Engineer: This site sets two chemical demands side by side. Its strands present greasy side chains, which want to be covered away from water, but lysines, acidic groups and exposed backbone sit among them, and these lose out if they are buried without a partner. A binder has to satisfy both over one surface. The target is a TNase-like domain-containing protein from Bacteria, and the binder is an 81-residue minibinder made of helices.

Target sequence: MLRGNRSYIRFLLSLVLLVTLQACASDYGSADNPKTGYLYGPVIGITDGDTLTILSPIKKQVKIRLAEIHTPERGQPFGTSAKEQLSDMVFQKDIAIKLVDIDRYERIVGRVYVGDLDVNAELVRIGAPWVYRKYAKDFGLYELEDEARDAKRGLWSQSPQIPPWEWRRR

Starting binder sequence: MVEDMTLEEFVKKVEEKLPDTEAFAVAFVMLYGAASTPEGKESYEIFKERQLKKMKEKGGFAGLTEEELKALFKVLDKKAE

Structure prediction before any mutation:
Amino acid sequence: MLRGNRSYIRFLLSLVLLVTLQACASDYGSADNPKTGYLYGPVIGITDGDTLTILSPIKKQVKIRLAEIHTPERGQPFGTSAKEQLSDMVFQKDIAIKLVDIDRYERIVGRVYVGDLDVNAELVRIGAPWVYRKYAKDFGLYELEDEARDAKRGLWSQSPQIPPWEWRRR
Amino acid sequence: MVEDMTLEEFVKKVEEKLPDTEAFAVAFVMLYGAASTPEGKESYEIFKERQLKKMKEKGGFAGLTEEELKALFKVLDKKAE
Repeated sequence: MLRGNRSYIRFLLSLVLLVTLQACASDYGSADNPKTGYLYGPVIGITDGDTLTILSPIKKQVKIRLAEIHTPERGQPFGTSAKEQLSDMVFQKDIAIKLVDIDRYERIVGRVYVGDLDVNAELVRIGAPWVYRKYAKDFGLYELEDEARDAKRGLWSQSPQIPPWEWRRR
Repeated sequence: MVEDMTLEEFVKKVEEKLPDTEAFAVAFVMLYGAASTPEGKESYEIFKERQLKKMKEKGGFAGLTEEELKALFKVLDKKAE
């Protein structure tokens, strides 16, 4: 990530505020995203099954980390499949993001929606990620993970299932 | 007068201390536009709580003091009512 100087950042913040008052009022309820009041932007890149990039309303690229789930790593079994599944749902579409946090890697952490589709939940339902059960607050995700496991969908279709946090230790 | 910082004063303080914070700037802008709706206000309140907790636990956020972060959130509070 490029570091900006202080004059650039001051100018950017002032300009952003002016543009935001007009642009945000017009864009928050687009026909492609009925969830007004959420953060939004078109998806311009997919890094892996739980990380994507949007072009924000202020023309900045920002990484979005899907909250409460972990997909396999890119070199791990099912990693490419998880990436493809996310891409099929969101690439080149406007998404809505329910903002939860910003992590230490400067990614916006949130729940992602395309229209009425809860992307985090749908990925879990089809067996693309693990739910991070220690810290997950949405019990519906646990139920969807159990359904996917019982139906042997996605990553649950083969053994052994090595979570990405264990895979990294190899 | 902890709560009376204007947006212009906040931008000036941010300029003095700000490291690389593009995600924060994007989040602030998006929340400013969304905070006037019930759904956006909910998301804003969750985000604010988390950032203030990090500030108290770590003593810093994006190079801002606790006062500066609170001043930023007062701007958003006015937008959210």

Analyst: One caution applies throughout: the structures and the effects of every substitution come from computed interface scoring, and no experiment has tested them. In the starting model, helices 2 and 3 of the binder carry the interface. Val26 and Phe47 cover greasy target residues, while Glu22 and Glu42 pair with the target's Lys60 and Lys98.

Engineer: The first variant has three substitutions: glutamine in place of Leu18, glutamine in place of Glu22 and proline in place of Ala27. Do they leave the predicted affinity of the binder intact?

Analyst: No, predicted affinity drops, and by a large margin, so the working design stays as it is. In that design, Glu22 on helix 2 forms a salt bridge with the target's Lys60. Ala27, on the same helix, only grazes the target's Leu99 and Ile102, and Leu18, in a loop, has no lasting contact. The variant gets no dependable placement on the target, so its new contacts can't be read. Proline within a helix tends to disturb it, which may contribute, but three changes came together and none can be singled out.

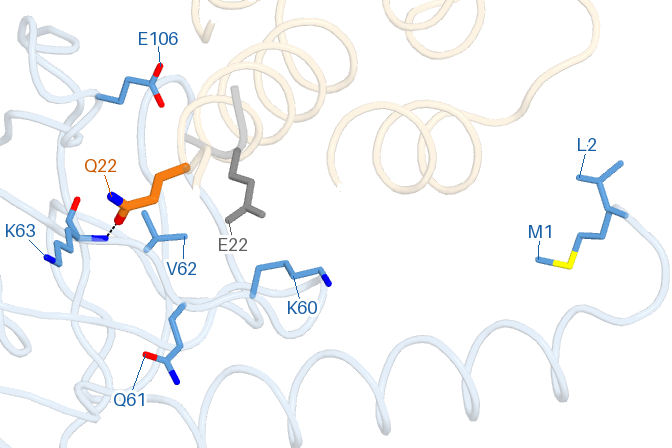
Glutamine in place of the binder's Glu22, with the old side chain in gray, the new one in orange and target residues including Lys60, Gln61 and Glu106 in blue. In every panel, a dashed line is a polar contact in that particular model; the discussion ignores those that don't recur across predictions.

Engineer: Next is a single substitution on helix 2, lysine in place of Met30. Could it give the binder a tighter hold on the target?

Analyst: No, a much looser hold is predicted, and the substitution is dropped. Met30 rests against the target's Leu39, one greasy side chain on another. With lysine there, the model no longer settles on a trustworthy pose. A likely reason is that lysine brings a positive charge to a spot where methionine was meeting a greasy neighbour.

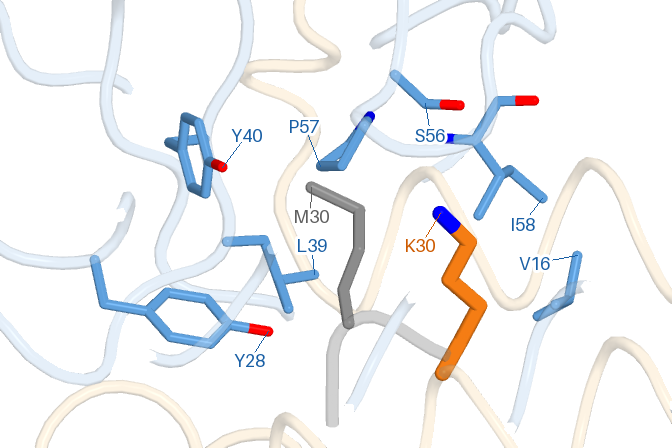
Lysine in place of the binder's Met30, laid onto the earlier design's pose, with the target's Leu39, Ser56 and Ile58 among the residues drawn.

Engineer: Now three together: lysine in place of Glu15 on helix 1, and methionine in place of Ala23 and arginine in place of Tyr32, both on helix 2. Would this variant hurt the binder's grip?

Analyst: Yes, it is predicted to weaken binding severely, so nothing is carried forward. Of the three original residues, only Ala23 has a steady contact, with the target's Ile102. Methionine is far bulkier than alanine and may not fit in that space. That is only a possibility, since the variant's pose is unreliable and the three changes can't be separated.

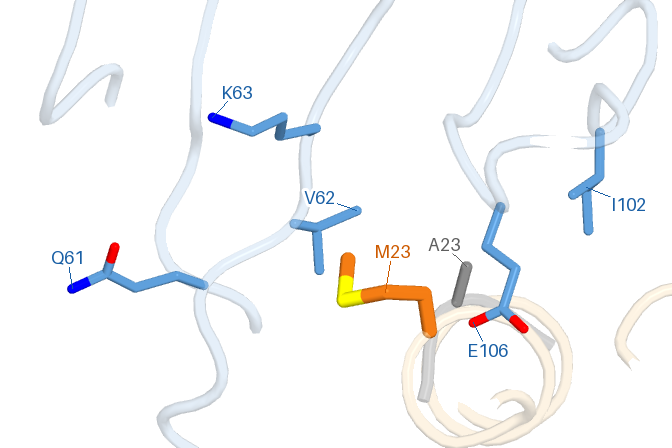
Methionine in place of the binder's Ala23, with the target's Val62, Ile102 and Glu106 among the residues drawn.

Engineer: Helix 3 next, with leucine in place of Phe47. What is the predicted effect on complex formation?

Analyst: Complex formation is predicted to be strongly disfavoured, and phenylalanine stays. Phe47 lies across the target's Leu99, Asp101 and Ile102, so one ring serves several neighbours. Leucine is greasy too, but smaller and without the ring, and the model finds no convincing pose for it. The inference is that greasiness alone doesn't replace the broad aromatic face here.

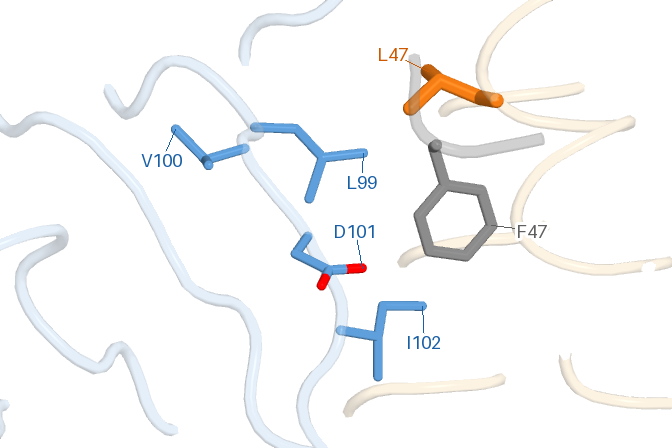
Leucine in place of the binder's Phe47, with the target's Leu99, Val100, Asp101 and Ile102 drawn.

Engineer: Back to helix 2, with valine in place of Glu22 and nothing else changed. Which is predicted to bind more tightly, this variant or the working design?

Analyst: The working design, by a wide margin, so Glu22 remains. It holds the target's Lys60 through a salt bridge, and valine has no charge with which to do that. The loss of this pairing probably matters, although the variant has no clear pose to show what replaces it. This time the result belongs to position 22 alone.

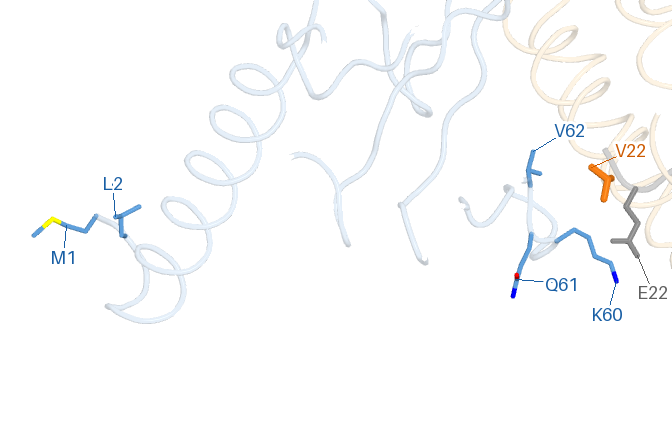
Valine in place of the binder's Glu22, with the target's Lys60, Gln61 and Val62 among the residues drawn.

Engineer: Another triple: leucine in place of Glu16 on helix 1, glutamate in place of Ala27 on helix 2 and tryptophan in place of Glu42 on helix 3. Is predicted affinity left intact?

Analyst: No, it falls steeply, and the working design is unchanged. Glu42 forms a salt bridge with the target's Lys98, Ala27 lightly meets Leu99 and Ile102, and Glu16 has no steady partner. Tryptophan can't supply the negative charge that Lys98 was paired with, which is one plausible cause. The variant's placement is too uncertain to show more, and the set doesn't reveal which change did the damage.

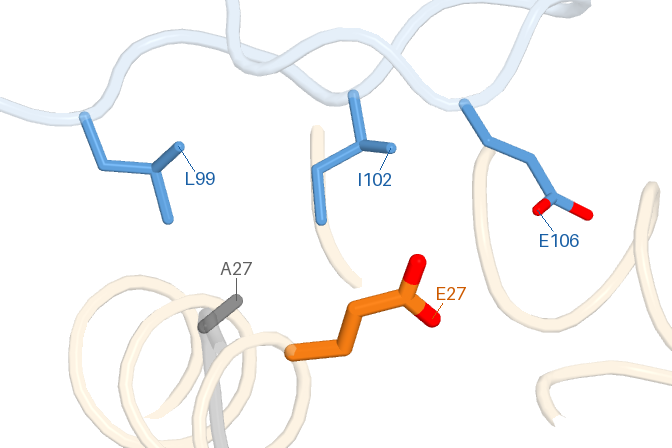
Glutamate in place of the binder's Ala27, with the target's Leu99, Ile102 and Glu106 drawn.

Engineer: Here is one far from the main contacts, glutamine in place of Lys79 on helix 4. Could it tighten the hold?

Analyst: No, the predicted hold is much looser, and Lys79 is kept. Nothing at the interface accounts for this. Lys79 has no lasting contact with the target, and the variant yields no pose firm enough to interpret. The result is best left unexplained.

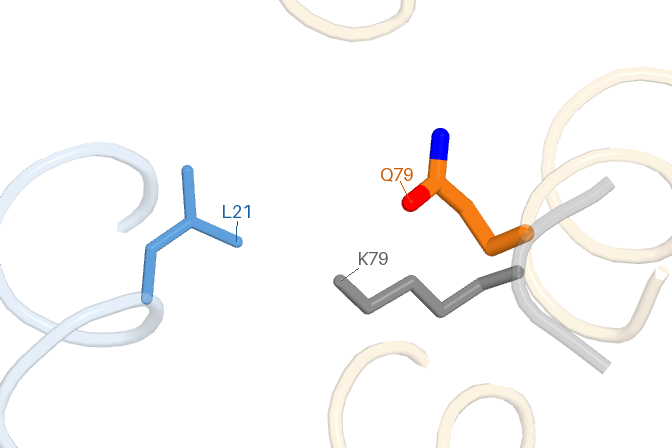
Glutamine in place of the binder's Lys79, laid onto the earlier design's pose, with the target's Leu21 drawn.

Engineer: Three more at once: glutamate in place of Lys12 on helix 1, valine in place of Asp20 in the loop before helix 2, and leucine in place of Lys54 on helix 3. Would they hurt the grip?

Analyst: Yes, a large weakening is predicted, and all three are set aside. Lys54 has the most to lose: it forms a salt bridge with the target's Asp101 and a hydrogen bond to the backbone of Ile102. Leucine can make neither, so that loss may well weigh here. Asp20 has only a faint contact with the target's Glu106, and Lys12 has none that lasts. With no reliable pose, the shares stay unknown.

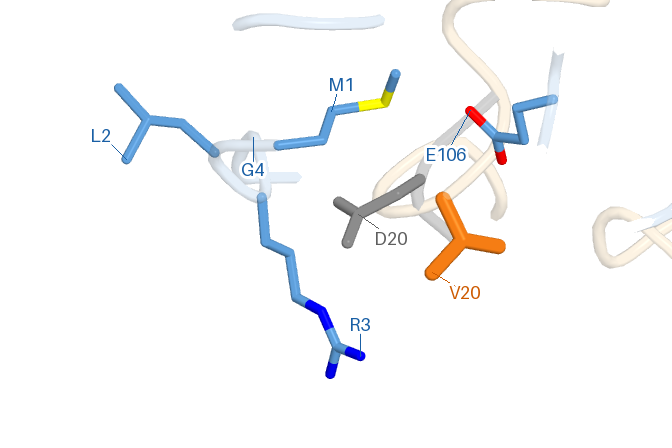
Valine in place of the binder's Asp20, laid onto the earlier design's pose, with the target's Arg3 and Glu106 among the residues drawn.

Engineer: Position 30 again, this time with aspartate in place of Met30. What is predicted for complex formation?

Analyst: Complex formation is predicted to be strongly favoured, and this variant becomes the working design. Asp30 still sits against the target's Leu39 and adds a hydrogen bond to that residue's backbone. The binder also shifts on the target, and Ile46 and Phe47 on helix 3 both gain contact with Val100. Lysine failed at this same position, so being polar isn't enough; a short, negatively charged side chain seems to suit the spot. How much comes from the hydrogen bond and how much from the shift can't be told.

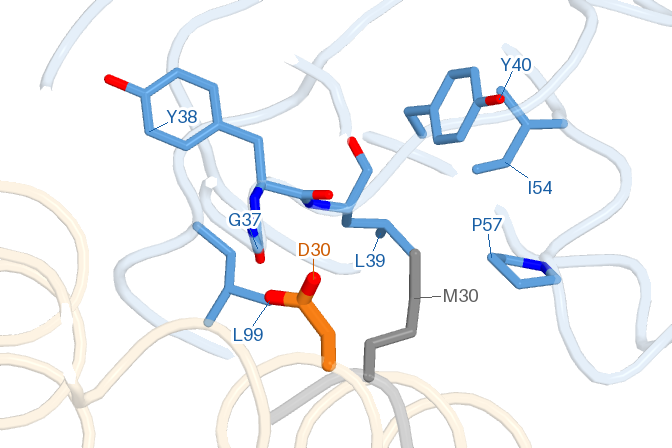
Aspartate in place of the binder's Met30, with the target's Leu39, Tyr40 and Leu99 among the residues drawn.

Engineer: On that new background, take tryptophan in place of Glu42, now by itself. Which is predicted to bind more tightly?

Analyst: The working design, by a large margin, so Glu42 stays. It still pairs with the target's Lys98, and tryptophan offers bulk and an aromatic ring where a negative charge was in use. No dependable pose emerges for the variant. Here the loss traces to position 42 alone, which the earlier triple couldn't show.

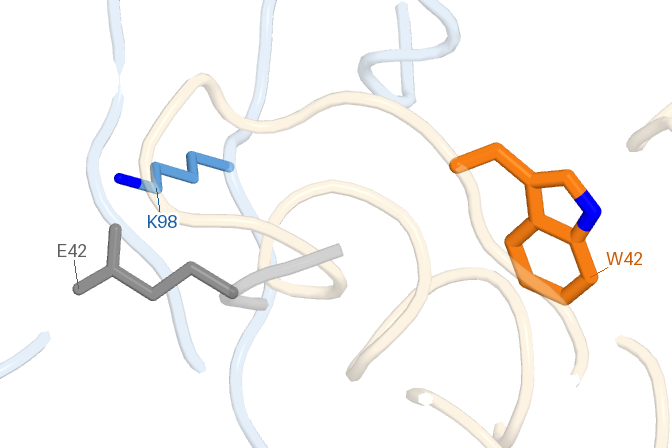
Tryptophan in place of the binder's Glu42, laid onto the earlier design's pose, with the target's Lys98 drawn.

Engineer: What about methionine in place of Phe47? It is long, flexible and greasy. Does predicted affinity survive?

Analyst: No, it drops sharply, and Phe47 is kept. The contacts look deceptively good: methionine reaches the same Leu99, Val100, Asp101 and Ile102 of the target. Elsewhere, Glu15 gains a salt bridge with Lys60, while Ala23 loses Ile102. Since the neighbours at position 47 are unchanged, the contact list doesn't explain the fall. Leucine also failed here, so the missing aromatic ring is a reasonable suspect.

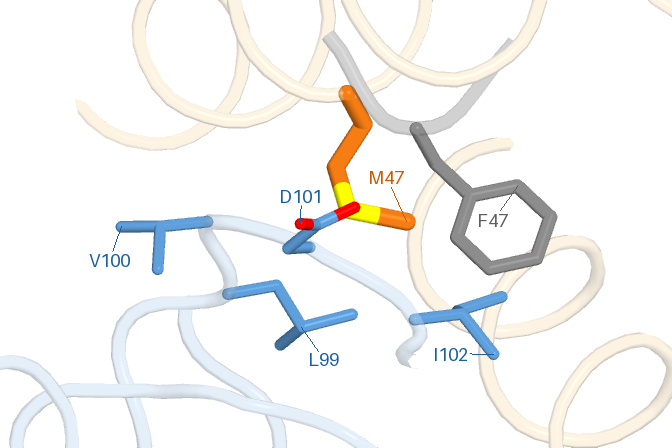
Methionine in place of the binder's Phe47, with the target's Leu99, Val100, Asp101 and Ile102 drawn.

Engineer: Threonine in place of Glu42 is smaller than tryptophan and still polar. Could it give a tighter hold?

Analyst: No, a much looser hold is predicted, and glutamate remains. Threonine can hydrogen-bond, but it carries no charge to answer the target's Lys98. Both it and tryptophan remove the negative charge, which fits the idea that charge is what counts here. As with tryptophan, the model gives no pose worth reading in detail.

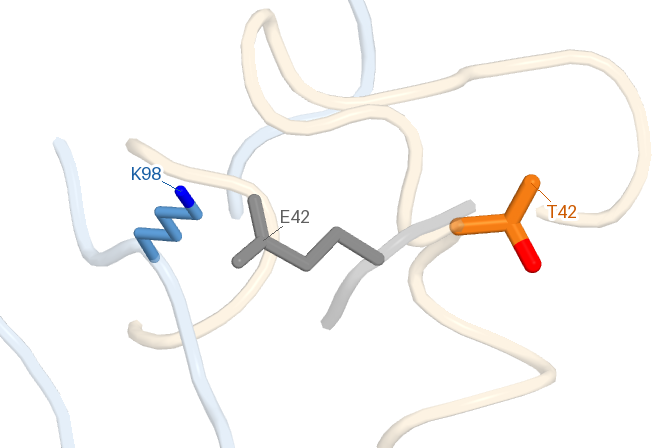
Threonine in place of the binder's Glu42, laid onto the earlier design's pose, with the target's Lys98 drawn.

Engineer: Now a simple trimming on helix 2, alanine in place of Val26. Would it hurt the grip?

Analyst: Yes, binding is predicted to weaken greatly, so valine stays. Val26 touches the target's Leu39, Ser56, Ile58, Val62 and Ile108. Alanine keeps only faint contact with Val62 and Ile108, and the binder moves on the target. The smaller side chain probably leaves a greasy pocket poorly filled.

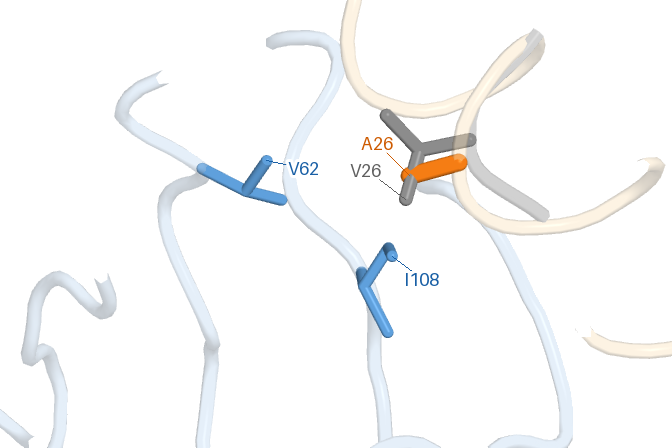
Alanine in place of the binder's Val26, with the old binder laid onto the new pose and the target's Val62 and Ile108 drawn.

Engineer: Glutamine in place of Glu39, at helix 3, removes a charge but keeps much the same shape. What is predicted for complex formation?

Analyst: Complex formation is predicted to be essentially unaffected, and the working design keeps Glu39. Either side chain rests against the target's Tyr38. Glu39 has no salt bridge there, so its charge is probably doing little, unlike the charge at position 42.

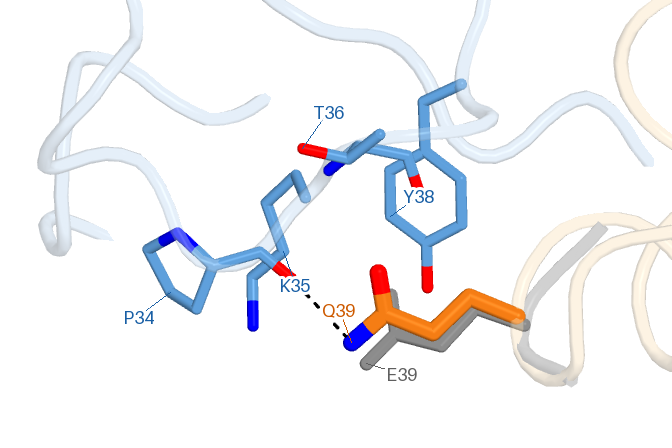
Glutamine in place of the binder's Glu39, with the old binder laid onto the new pose and the target's Thr36 and Tyr38 among the residues drawn.

Engineer: Three neighbours on helix 2 change together: asparagine in place of Glu22, tyrosine in place of Phe24 and valine in place of Ala25. Which is predicted to bind more tightly, this variant or the working design?

Analyst: The variant, by a clear margin, and all three substitutions are carried forward. In the shifted pose, Glu22 was only resting against the target's Lys60. Asn22 keeps that contact and adds a hydrogen bond to the backbone of Gln61. Tyr24 stays against Ile102 as Phe24 did, and Val25 now meets Lys60, where Ala25 only brushed Ile58. Glu15 on helix 1 also gains a salt bridge with Lys60, which may make up for the charge removed at position 22. The gain belongs to the set, not to any one member.

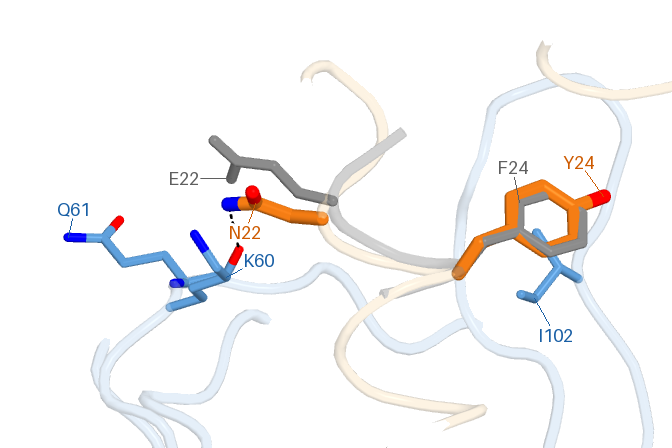
Asparagine in place of the binder's Glu22 and tyrosine in place of Phe24, with the old binder laid onto the new pose and the target's Lys60, Gln61 and Ile102 drawn.

Engineer: In the loop just before helix 2, consider serine in place of Thr21. Is predicted affinity left as it was?

Analyst: No, it increases by a clear step, and Ser21 joins the working design. Thr21 merely lies against the target's Glu106, whereas Ser21 forms a hydrogen bond with it. Both residues carry a hydroxyl, so the smaller size of serine may be what allows the better fit.

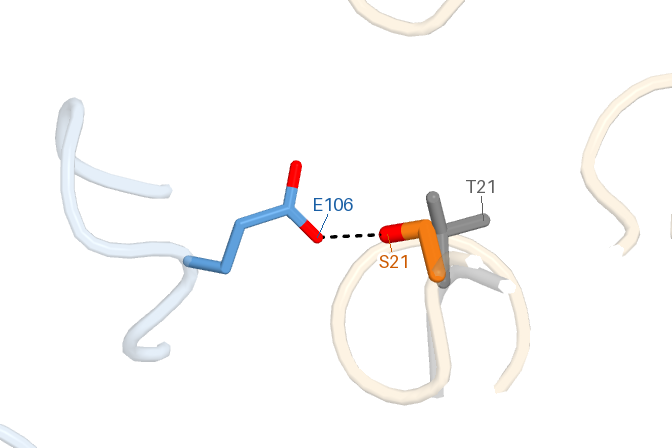
Serine in place of the binder's Thr21, with the target's Glu106 drawn.

Engineer: One more triple: glutamine in place of Ser21, tryptophan in place of Tyr24 and arginine in place of Glu42. Could it tighten the hold?

Analyst: No, a far looser hold is predicted, and none of it is kept. Gln21 still touches the target's Glu106 but loses the hydrogen bond, and Trp24 stays against Ile102. Arg42 has no steady contact, where Glu42 had a salt bridge with Lys98. Two positive charges would repel, which may be a large part of the problem. Contacts from Asp30 to Leu99, Glu39 to Tyr38 and Ser43 to the backbone of Leu99 also vanish, so the blame can't be divided cleanly.

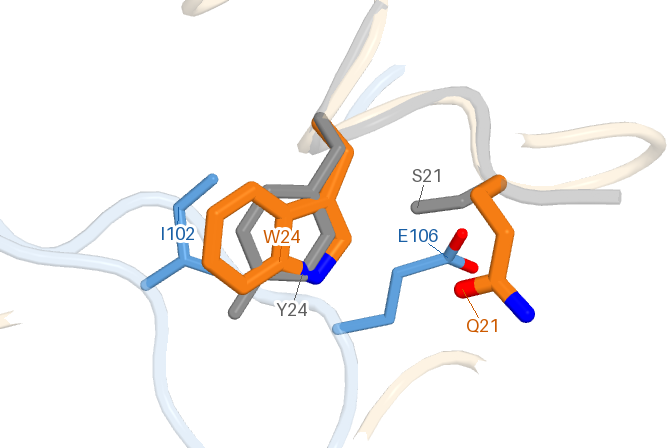
Tryptophan in place of the binder's Tyr24 and glutamine in place of Ser21, with the target's Ile102 and Glu106 drawn.

Engineer: Which design stands as the overall best, then?

Analyst: The one carrying Ser21, Asn22, Tyr24, Val25 and Asp30, which is predicted to bind far better than the start.

Final binder sequence: MVEDMTLEEFVKKVEEKLPDSNAYVVAFVDLYGAASTPEGKESYEIFKERQLKKMKEKGGFAGLTEEELKALFKVLDKKAE

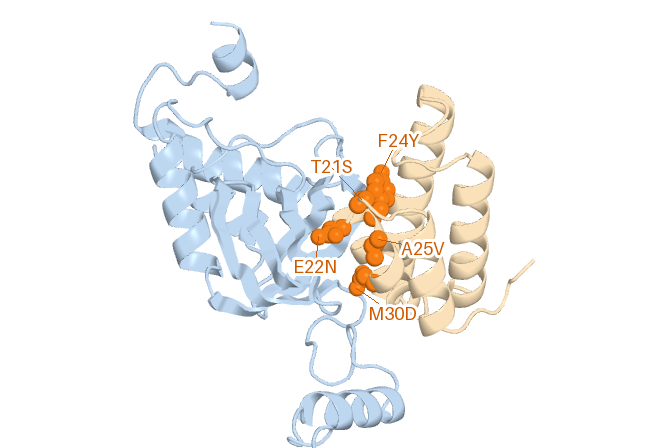
The whole final complex, with the target in pale blue, the binder in pale orange and the side chains that differ from the start as orange spheres.

Engineer: What does this target want from a binder?

Analyst: The predictions favor greasy side chains of the right size in the middle, ringed by charges that match. On the binder's helix 3, position 47 wants phenylalanine: leucine and methionine both fare far worse, even though methionine keeps the same neighbours. On helix 2, position 26 wants at least the bulk of valine, to cover the target's Leu39, Ile58, Val62 and Ile108.

Position 42 wants glutamate for the target's Lys98. Tryptophan and threonine each fail there alone, and arginine fails as part of a set. Position 39 is more forgiving, since glutamine does as well as glutamate. Position 30 favors aspartate over methionine, while lysine is to be avoided.

Position 22 depends on its surroundings. Valine alone is poor in the original pose, yet asparagine works after the shift, alongside Tyr24 and Val25. At position 21, a small hydroxyl side chain, serine, is favored beside the target's Glu106. Lys54 and Arg50 both pair with Asp101 in the final model and are sensible to keep, though Lys54 was changed only within a set and Arg50 never was.

The main things to avoid are removing the negative charge facing Lys98, shrinking the greasy core and judging a substitution by its contact list alone. Lys79 is a reminder of how much stays unexplained: it touches nothing steadily, yet changing it is predicted to be costly.